The starting design was a 126-residue nanobody against a DUF465 domain-containing protein from Rhodocyclales. All structures and binding effects described here were computed, not measured.

Target sequence: MSDMFEEAINLRHRLDVLRAEHRELDNAISRLSCAPDEDELAMRRLKKRKLIVRDRITLIERVLRPESPA

Starting nanobody, numbered sequentially like the target rather than by an antibody scheme: QVQLVESGGGLVQAGGSLRLSCAASGNTSGVVKVGWYRQTPGSQRELVATINLAIPDSAGNTNYVDSVKGRFTISGDNAKNTVYLQMSSLKPEDTAVYYCNLLKLSLERVRLYDYWGQGTQVTVSS

Computed backbone of the complex, before any changes:
């Protein structure tokens, strides 16, 4: 039976996967910036994806943080 | 869409107990937090208790307003998609409409969504 309680518990795992993806995007952006070439579209796509991943990480982190302190 | 149905309110004498229930139906994908709030006429709705479903019970996943600590307990029944508020040692000051709240996380939309029930009246007589 798929319950809302079970789905929420997997959120920590989702966060770990997103953090790994964020690090991979950072590395890819860094490599591309150190090898100047003409593929500016690839750089823009990587940076756009990185922002999406970061926003998702931030949202999950807000859910997982304790209520009292902001 | 999620529908929330509260039940279990009523009239009780001071020192008594009640158990409120909040049954969730519809699309419960992405629910991360459920809570109870209460409101008296002329006041803002205030937090009573929350349970963070994304945190294991063993890591401390509940939160209470100070005025109900030790008297109220929030819990969940995973099999029934239902959250409870066990209220003990009730005081006239606990008289209010109690509302269930459900928070959904959407990673696709990068948003949190609040859902509310209709409320159930709790009246504590002196």
């Amino acid at each position: 039976m798929s319950d809302m309680f079970e789905e929420a518990i997997n959120l920590r795992h989702r966060l770990d996967v997103l953090r790994a993806e964020h690090r991979e995007l950072d590395n890819a952006i860094s490599r591309l910036s150190c090898a100047p070439d003409e593929d500016e579209l690839a750089m823009r796509r990587l940076k756009k994806r990185k922002l999406i991943v970061r926003d998702r990480i931030t949202l999950i982190e807000r859910v997982l943080r304790p209520e009292s302190p902001a | 869409q999620v529908q929330l149905v509260e039940s279990g309110g009523g009239l009780v004498q001071a020192g008594g107990s009640l158990r409120l229930s909040c049954a969730a139906s519809g699309n419960t994908s992405g629910v991360v937090k459920v809570g109870w709030y209460r409101q008296t006429p002329g006041s803002q709705r205030e937090l009573v208790a929350t349970i963070n479903l994304a945190i294991p019970d063993s890591a401390g996943n509940t939160n209470y307003v100070d005025s109900v600590k030790g008297r109220f307990t929030i819990s969940g029944d995973n099999a029934k998609n239902t959250v409870y508020l066990q209220m003990s040692s009730l005081k006239p000051e606990d008289t209010a409409v109690y509302y269930c709240n459900l928070l959904k996380l959407s990673l696709e939309r990068v948003r949190l969504y609040d859902y509310w029930g209709q409320g159930t009246q709790v009246t504590v007589s002196s």

The nanobody sat across two helical stretches of the target. CDR1, CDR2 and the framework residues Asn78 and Asn81 covered the target's N-terminal region, from Asp3 to Leu11. CDR1 and CDR2 also reached target Val63 and Leu64, and the binder's Lys33 formed a salt bridge with target Glu67. CDR3 laid Leu105, Leu107, Val110 and Leu112 along a largely hydrophobic surface around target Leu59 and Ile60.

## Mutant 1

L53P with L107I was predicted to strengthen binding. In CDR2, Pro53 kept the leucine's contact with target Phe5 and added Ala8. In CDR3, Ile107 retained the backbone hydrogen bond to target Arg56 and the contacts with Arg56 and Ile60, while also reaching Arg14. The binder's Val31 and Val34 closed around Phe5 as Asn78 left it, suggesting a snugger fit for that ring, though neither edit was tested alone. This mutant became the parent sequence.

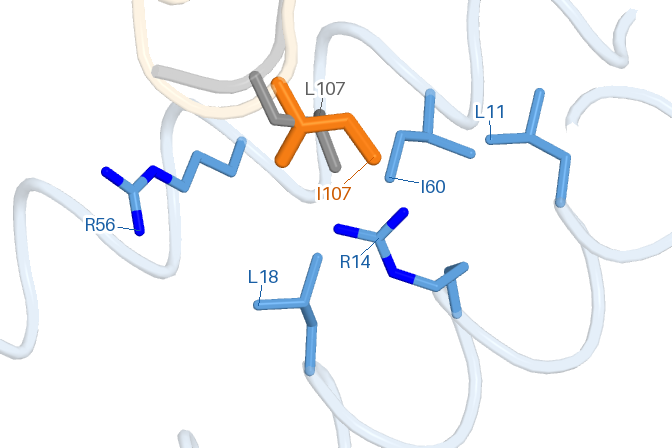
L107I near target Arg14, Arg56 and Ile60, with the old side chain gray, the new one orange and target residues blue. The close-ups each come from a single predicted structure, whose polar contacts are dashed; the text follows the consensus of the predictions, so the two can differ.

## Mutant 2

V31H with A54V gave a far poorer predicted binder and was discarded. Val31 in CDR1 had rested against target Phe5, whereas the larger, more polar histidine only grazed Glu7. Val54 in CDR2 added target Leu64 to Ala8 and Leu11. However, the binder's Thr28 left Met4, Val34 left Phe5, and Asn52 lost its hydrogen bond to the Val63 backbone, so the extra bulk may have displaced both loops.

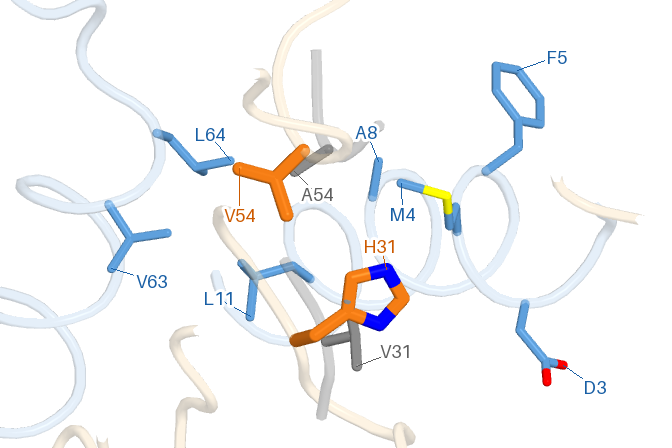
A54V and V31H with target Met4, Phe5, Ala8, Leu11 and Leu64.

## Mutant 3

E108I with R111K was computed to be unfavorable, and the parent sequence stayed. Both edits lay in CDR3. Ile108 made the same backbone hydrogen bond to target Arg56 as the glutamate had, and Lys111, like the arginine, merely brushed Leu59. These unchanged contacts did not explain the decline.

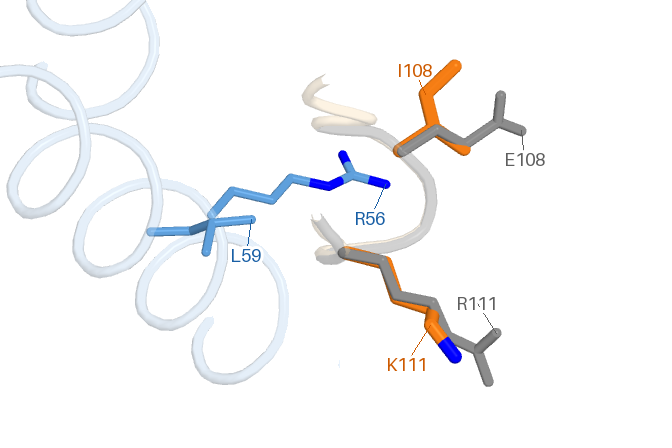
E108I and R111K beside target Arg56 and Leu59.

## Mutant 4

A54Y with L112F was predicted to be severely damaging and was dropped. Ala54 had fitted against target Ala8 and Leu11, and Leu112 in CDR3 against Leu59. The mutant could not be placed reliably on the target, so its contacts were unknown. An aromatic ring may have been too large at either site.

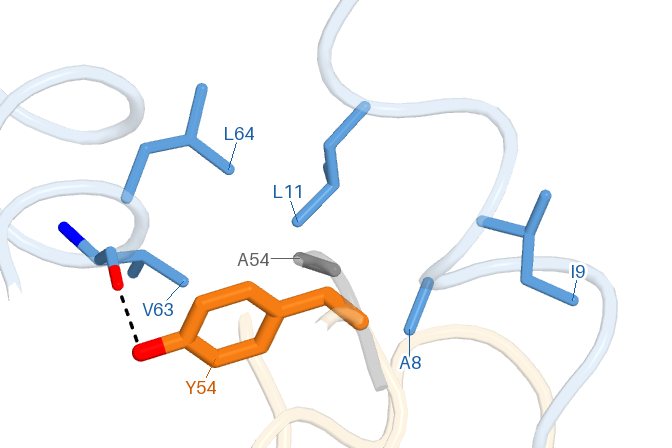
A54Y among target Ala8, Ile9, Leu11, Val63 and Leu64.

## Mutant 5

S29R with L105M was predicted to be advantageous. Ser29 in CDR1 had made only slight contact with target Glu7 in the parent sequence, but arginine lay against it and formed a salt bridge. The flexible Met105 kept the leucine's contacts with target Leu11 and Leu59 and extended to Ile60, while the binder's Asn78 returned to Phe5. Charge pairing, fuller hydrophobic contact or both could account for the gain. Both edits entered the parent sequence.

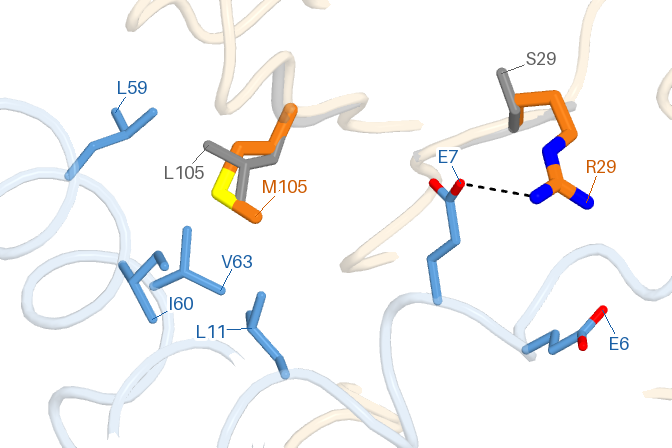
L105M and S29R with target Glu7, Leu11, Leu59 and Ile60.

## Mutant 6

For V31Y with L112R, the predicted effect was strongly negative. Tyr31 touched target Met4 but lost the valine's contact with Phe5. Arg112 still lay against target Leu59, yet brought a positive charge near Arg62, where repulsion would be expected. New contacts from the binder's Val32 to Leu11 and Met105 to Val63 did not compensate, and neither edit was kept.

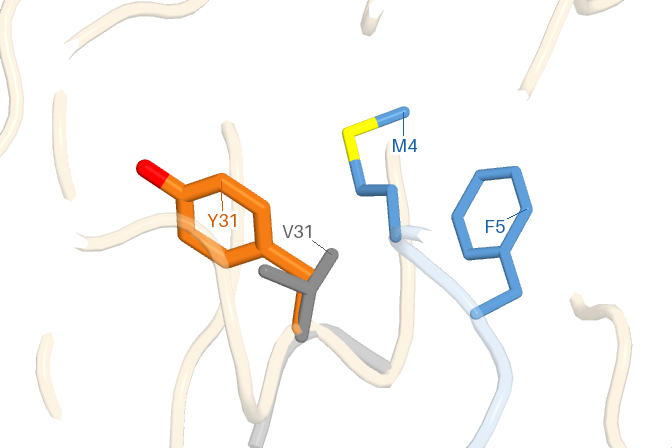
V31Y beside target Met4 and Phe5.

## Mutant 7

P53L with I107L, which restored both starting leucines, was predicted to weaken binding. Leu53 held target Phe5 but not Ala8, and the binder's Val31 and Val34 both left Phe5. Leu107 kept the isoleucine's contacts, although neighboring Glu108 lost its backbone hydrogen bond to target Arg56. The proline and isoleucine stayed, again supported only as a pair.

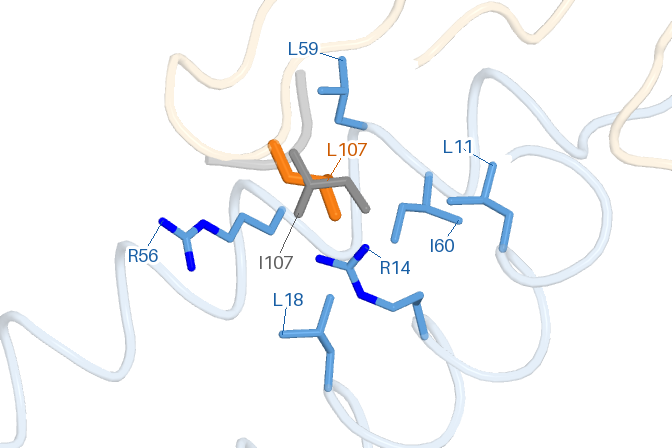
I107L near target Arg14, Arg56 and Ile60.

## Mutant 8

P53N with S106F was computed to be highly unfavorable and was set aside. Asn53 still met target Phe5 and Ala8, but put a polar amide on that nonpolar surface. In CDR3, Ser106 had skimmed Leu59, while the phenylalanine found no lasting partner. The binder's Leu112 gained Val63, but Ala54 lost Ala8, and Ile107 lost both Ile60 and its hydrogen bond to Arg56, suggesting that the loops had shifted.

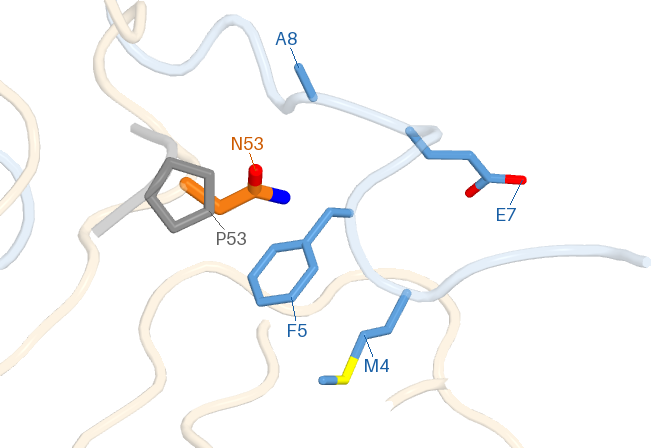
P53N beside target Met4, Phe5, Glu7 and Ala8.

## Mutant 9

T28D with P53G was predicted to be tolerated, with no clear gain, so the parent sequence stood. Asp28 in CDR1 loosened the threonine's contact with target Met4, and Gly53 only skimmed Phe5, Ala8 and Ile9. The binder's Ala54 left Leu11 and Asn78 left Phe5, but Ile51 moved against Phe5, perhaps making up for the missing proline ring.

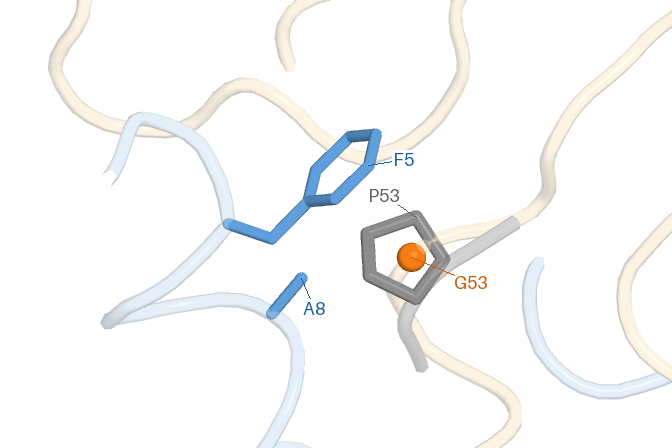
P53G beside target Phe5 and Ala8.

## Mutant 10

T28V with L102V left predicted binding about the same and was not carried forward. Valine, close to threonine in shape, kept position 28 against target Met4, so the hydroxyl seemed dispensable. Shortening Leu102 in CDR3 removed only a marginal contact with Met4.

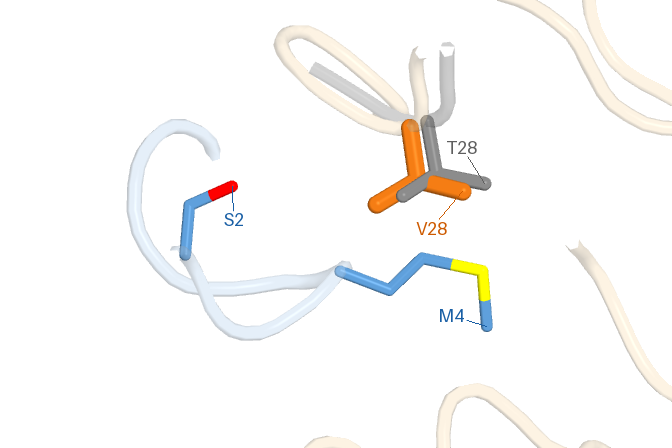
T28V next to target Ser2 and Met4.

## Mutant 11

V31E with I107P was predicted to weaken binding greatly and was rejected. No dependable bound arrangement emerged. Glutamate would put a charge where Val31 had met target Met4 and Phe5. Proline, rigid and lacking an amide hydrogen, might disturb the backbone through which Ile107 had bonded to Arg56.

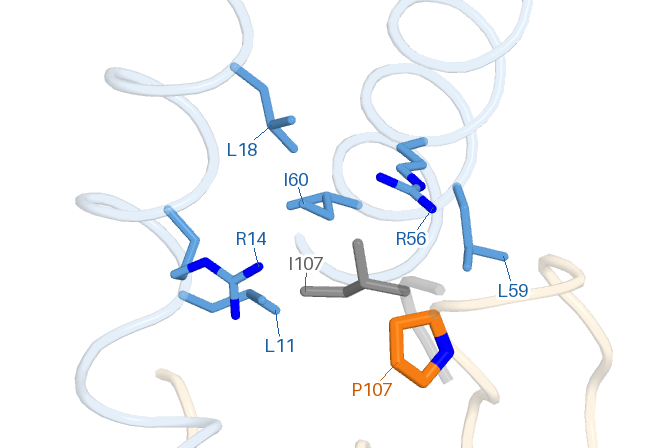
I107P, with the mutant overlaid on the parent sequence's pose, near target Arg14, Arg56 and Ile60.

## Mutant 12

N52Q with V110I made a poorer predicted binder and was not retained. Gln52 in CDR2 preserved the hydrogen bond to the backbone of target Val63, and Ile110 added Arg56 to the valine's contacts with Asp55 and Leu59. The binder's Asn63 gained a hydrogen bond to the Glu67 backbone and Met105 reached Val63, while Asn78 left Phe5. With more gained than lost, the contacts offered no clear explanation.

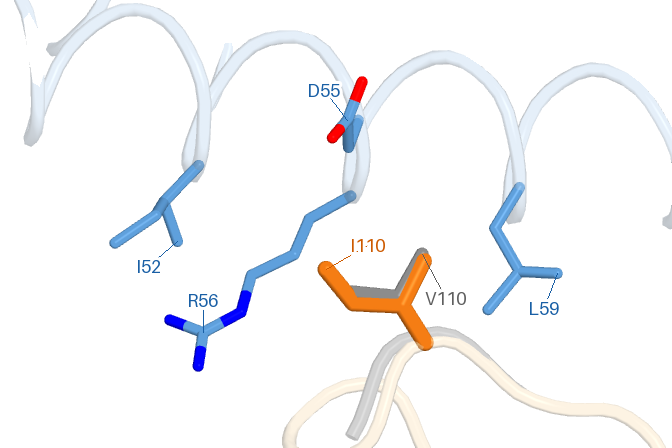
V110I beside target Asp55, Arg56 and Leu59.

## Mutant 13

The predicted effect of K33V with L102I was negative, leaving the parent sequence unchanged. Val33 could not replace the lysine's salt bridge to target Glu67, and Ile102 lost the leucine's faint contact with Met4. Since that faint contact had also vanished in mutant 10 without evident cost, the salt bridge was the likelier cause.

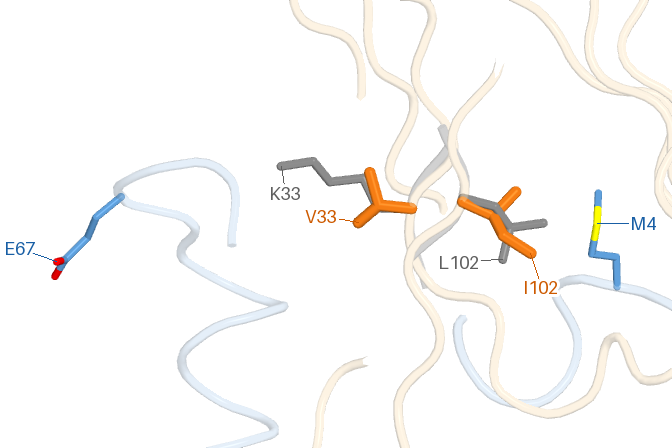
K33V and L102I with target Met4 and Glu67.

## Mutant 14

T50D with A54V was predicted to be damaging and was dropped. Position 50 in CDR2 made no persistent target contact with either residue. Val54 kept target Ala8 but traded Leu11 for Leu64. The binder's Met105 gained Val63, while Lys33 lost its salt bridge and Asn52 its hydrogen bond. That bond had broken in both mutants carrying Val54, hinting that valine crowded this spot.

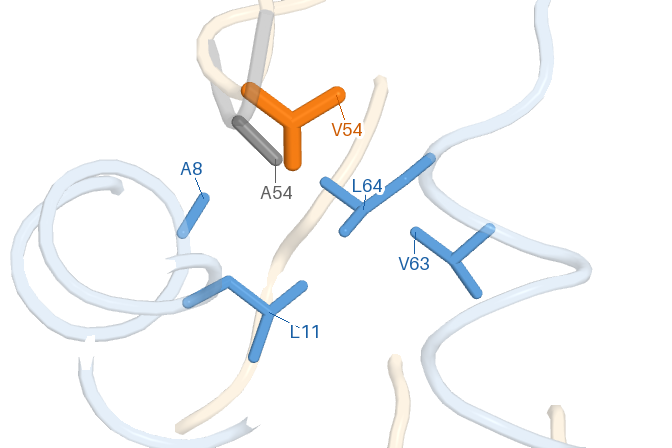
A54V among target Ala8, Leu11, Val63 and Leu64.

## Mutant 15

R29E with I107V was computed to be unfavorable, and the parent sequence was kept. Glu29 replaced the salt bridge to target Glu7 with facing negative charges, and the binder's Lys33 also lost Glu67. Val107 maintained the isoleucine's contacts and touched target Arg14 as well, which made the charge reversal the more plausible cause.

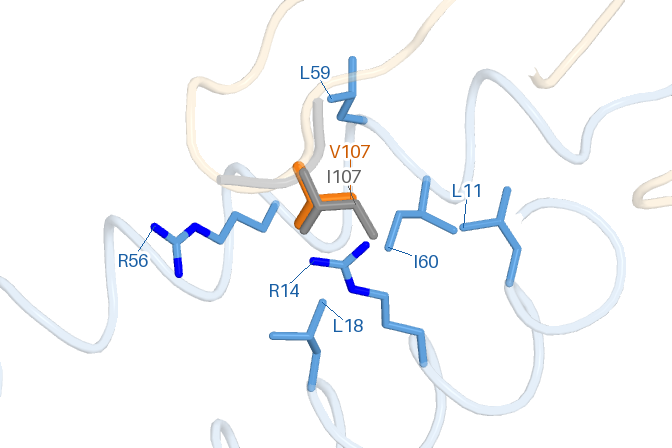
I107V near target Arg14, Arg56 and Ile60.

## Mutant 16

N52G with I107Y produced a much poorer predicted binder and was discarded. Gly52 lacked the side chain that had bonded to the Val63 backbone and only grazed target Phe5. Tyr107 stayed against target Arg56 and reached Arg14 and Leu18, but gave up Ile60 and the backbone hydrogen bond. The binder's Pro53 moved from Phe5 and Ala8 to Val63, Val110 gained Arg56, and Lys33 lost Glu67, suggesting a broadly shifted interface.

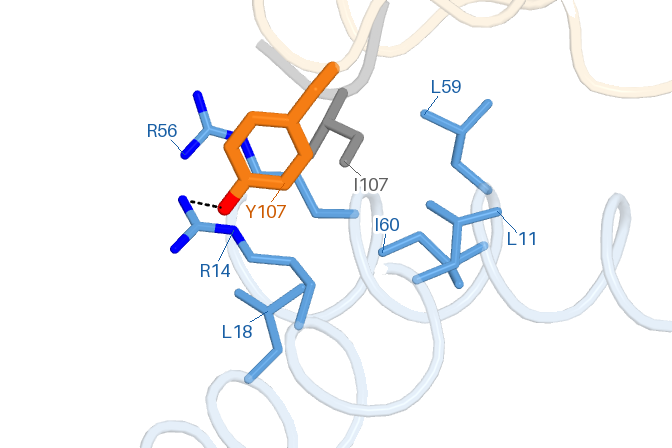
I107Y near target Arg14, Leu18, Arg56 and Ile60.

## What the predictions favored

The best design was mutant 5, carrying S29R, L53P, L105M and L107I. It was a better predicted binder than the starting design, with a modelled interface of moderate confidence.

Final sequence: QVQLVESGGGLVQAGGSLRLSCAASGNTRGVVKVGWYRQTPGSQRELVATINPAIPDSAGNTNYVDSVKGRFTISGDNAKNTVYLQMSSLKPEDTAVYYCNLLKMSIERVRLYDYWGQGTQVTVSS

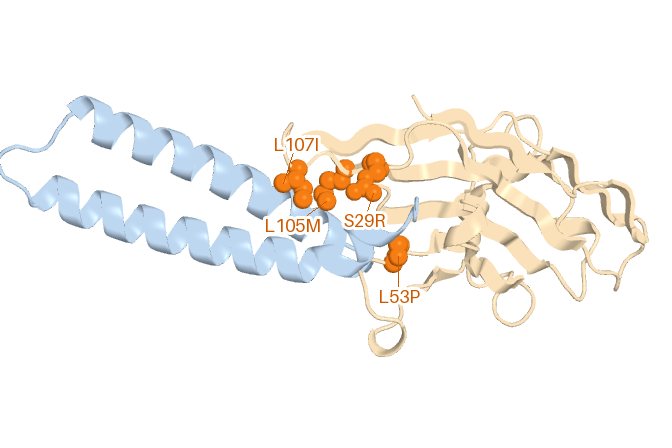
The final complex, with the target pale blue, the binder pale orange and side chains that differ from the start as orange spheres.

Because edits came in pairs, preferences at single positions remained inferences. Around target Met4, Phe5, Ala8 and Leu11, the predictions favored compact side chains: Val31, Ala54 and Pro53, with glycine also tolerated at 53. Along target Leu59 and Ile60 they favored non-aromatic hydrophobic residues, namely Met105, Ile107, Val110 and Leu112. The polar anchors were Arg29 and Lys33 facing target Glu7 and Glu67, Asn52 bonding to the Val63 backbone, and the CDR3 backbone bonding to Arg56. Positions 28 and 102 appeared more forgiving.

The predictions argued against larger or charged residues at 31, anything bulkier than alanine at 54, proline or tyrosine at 107, a negative charge facing target Glu7 and a positive one near target Arg62.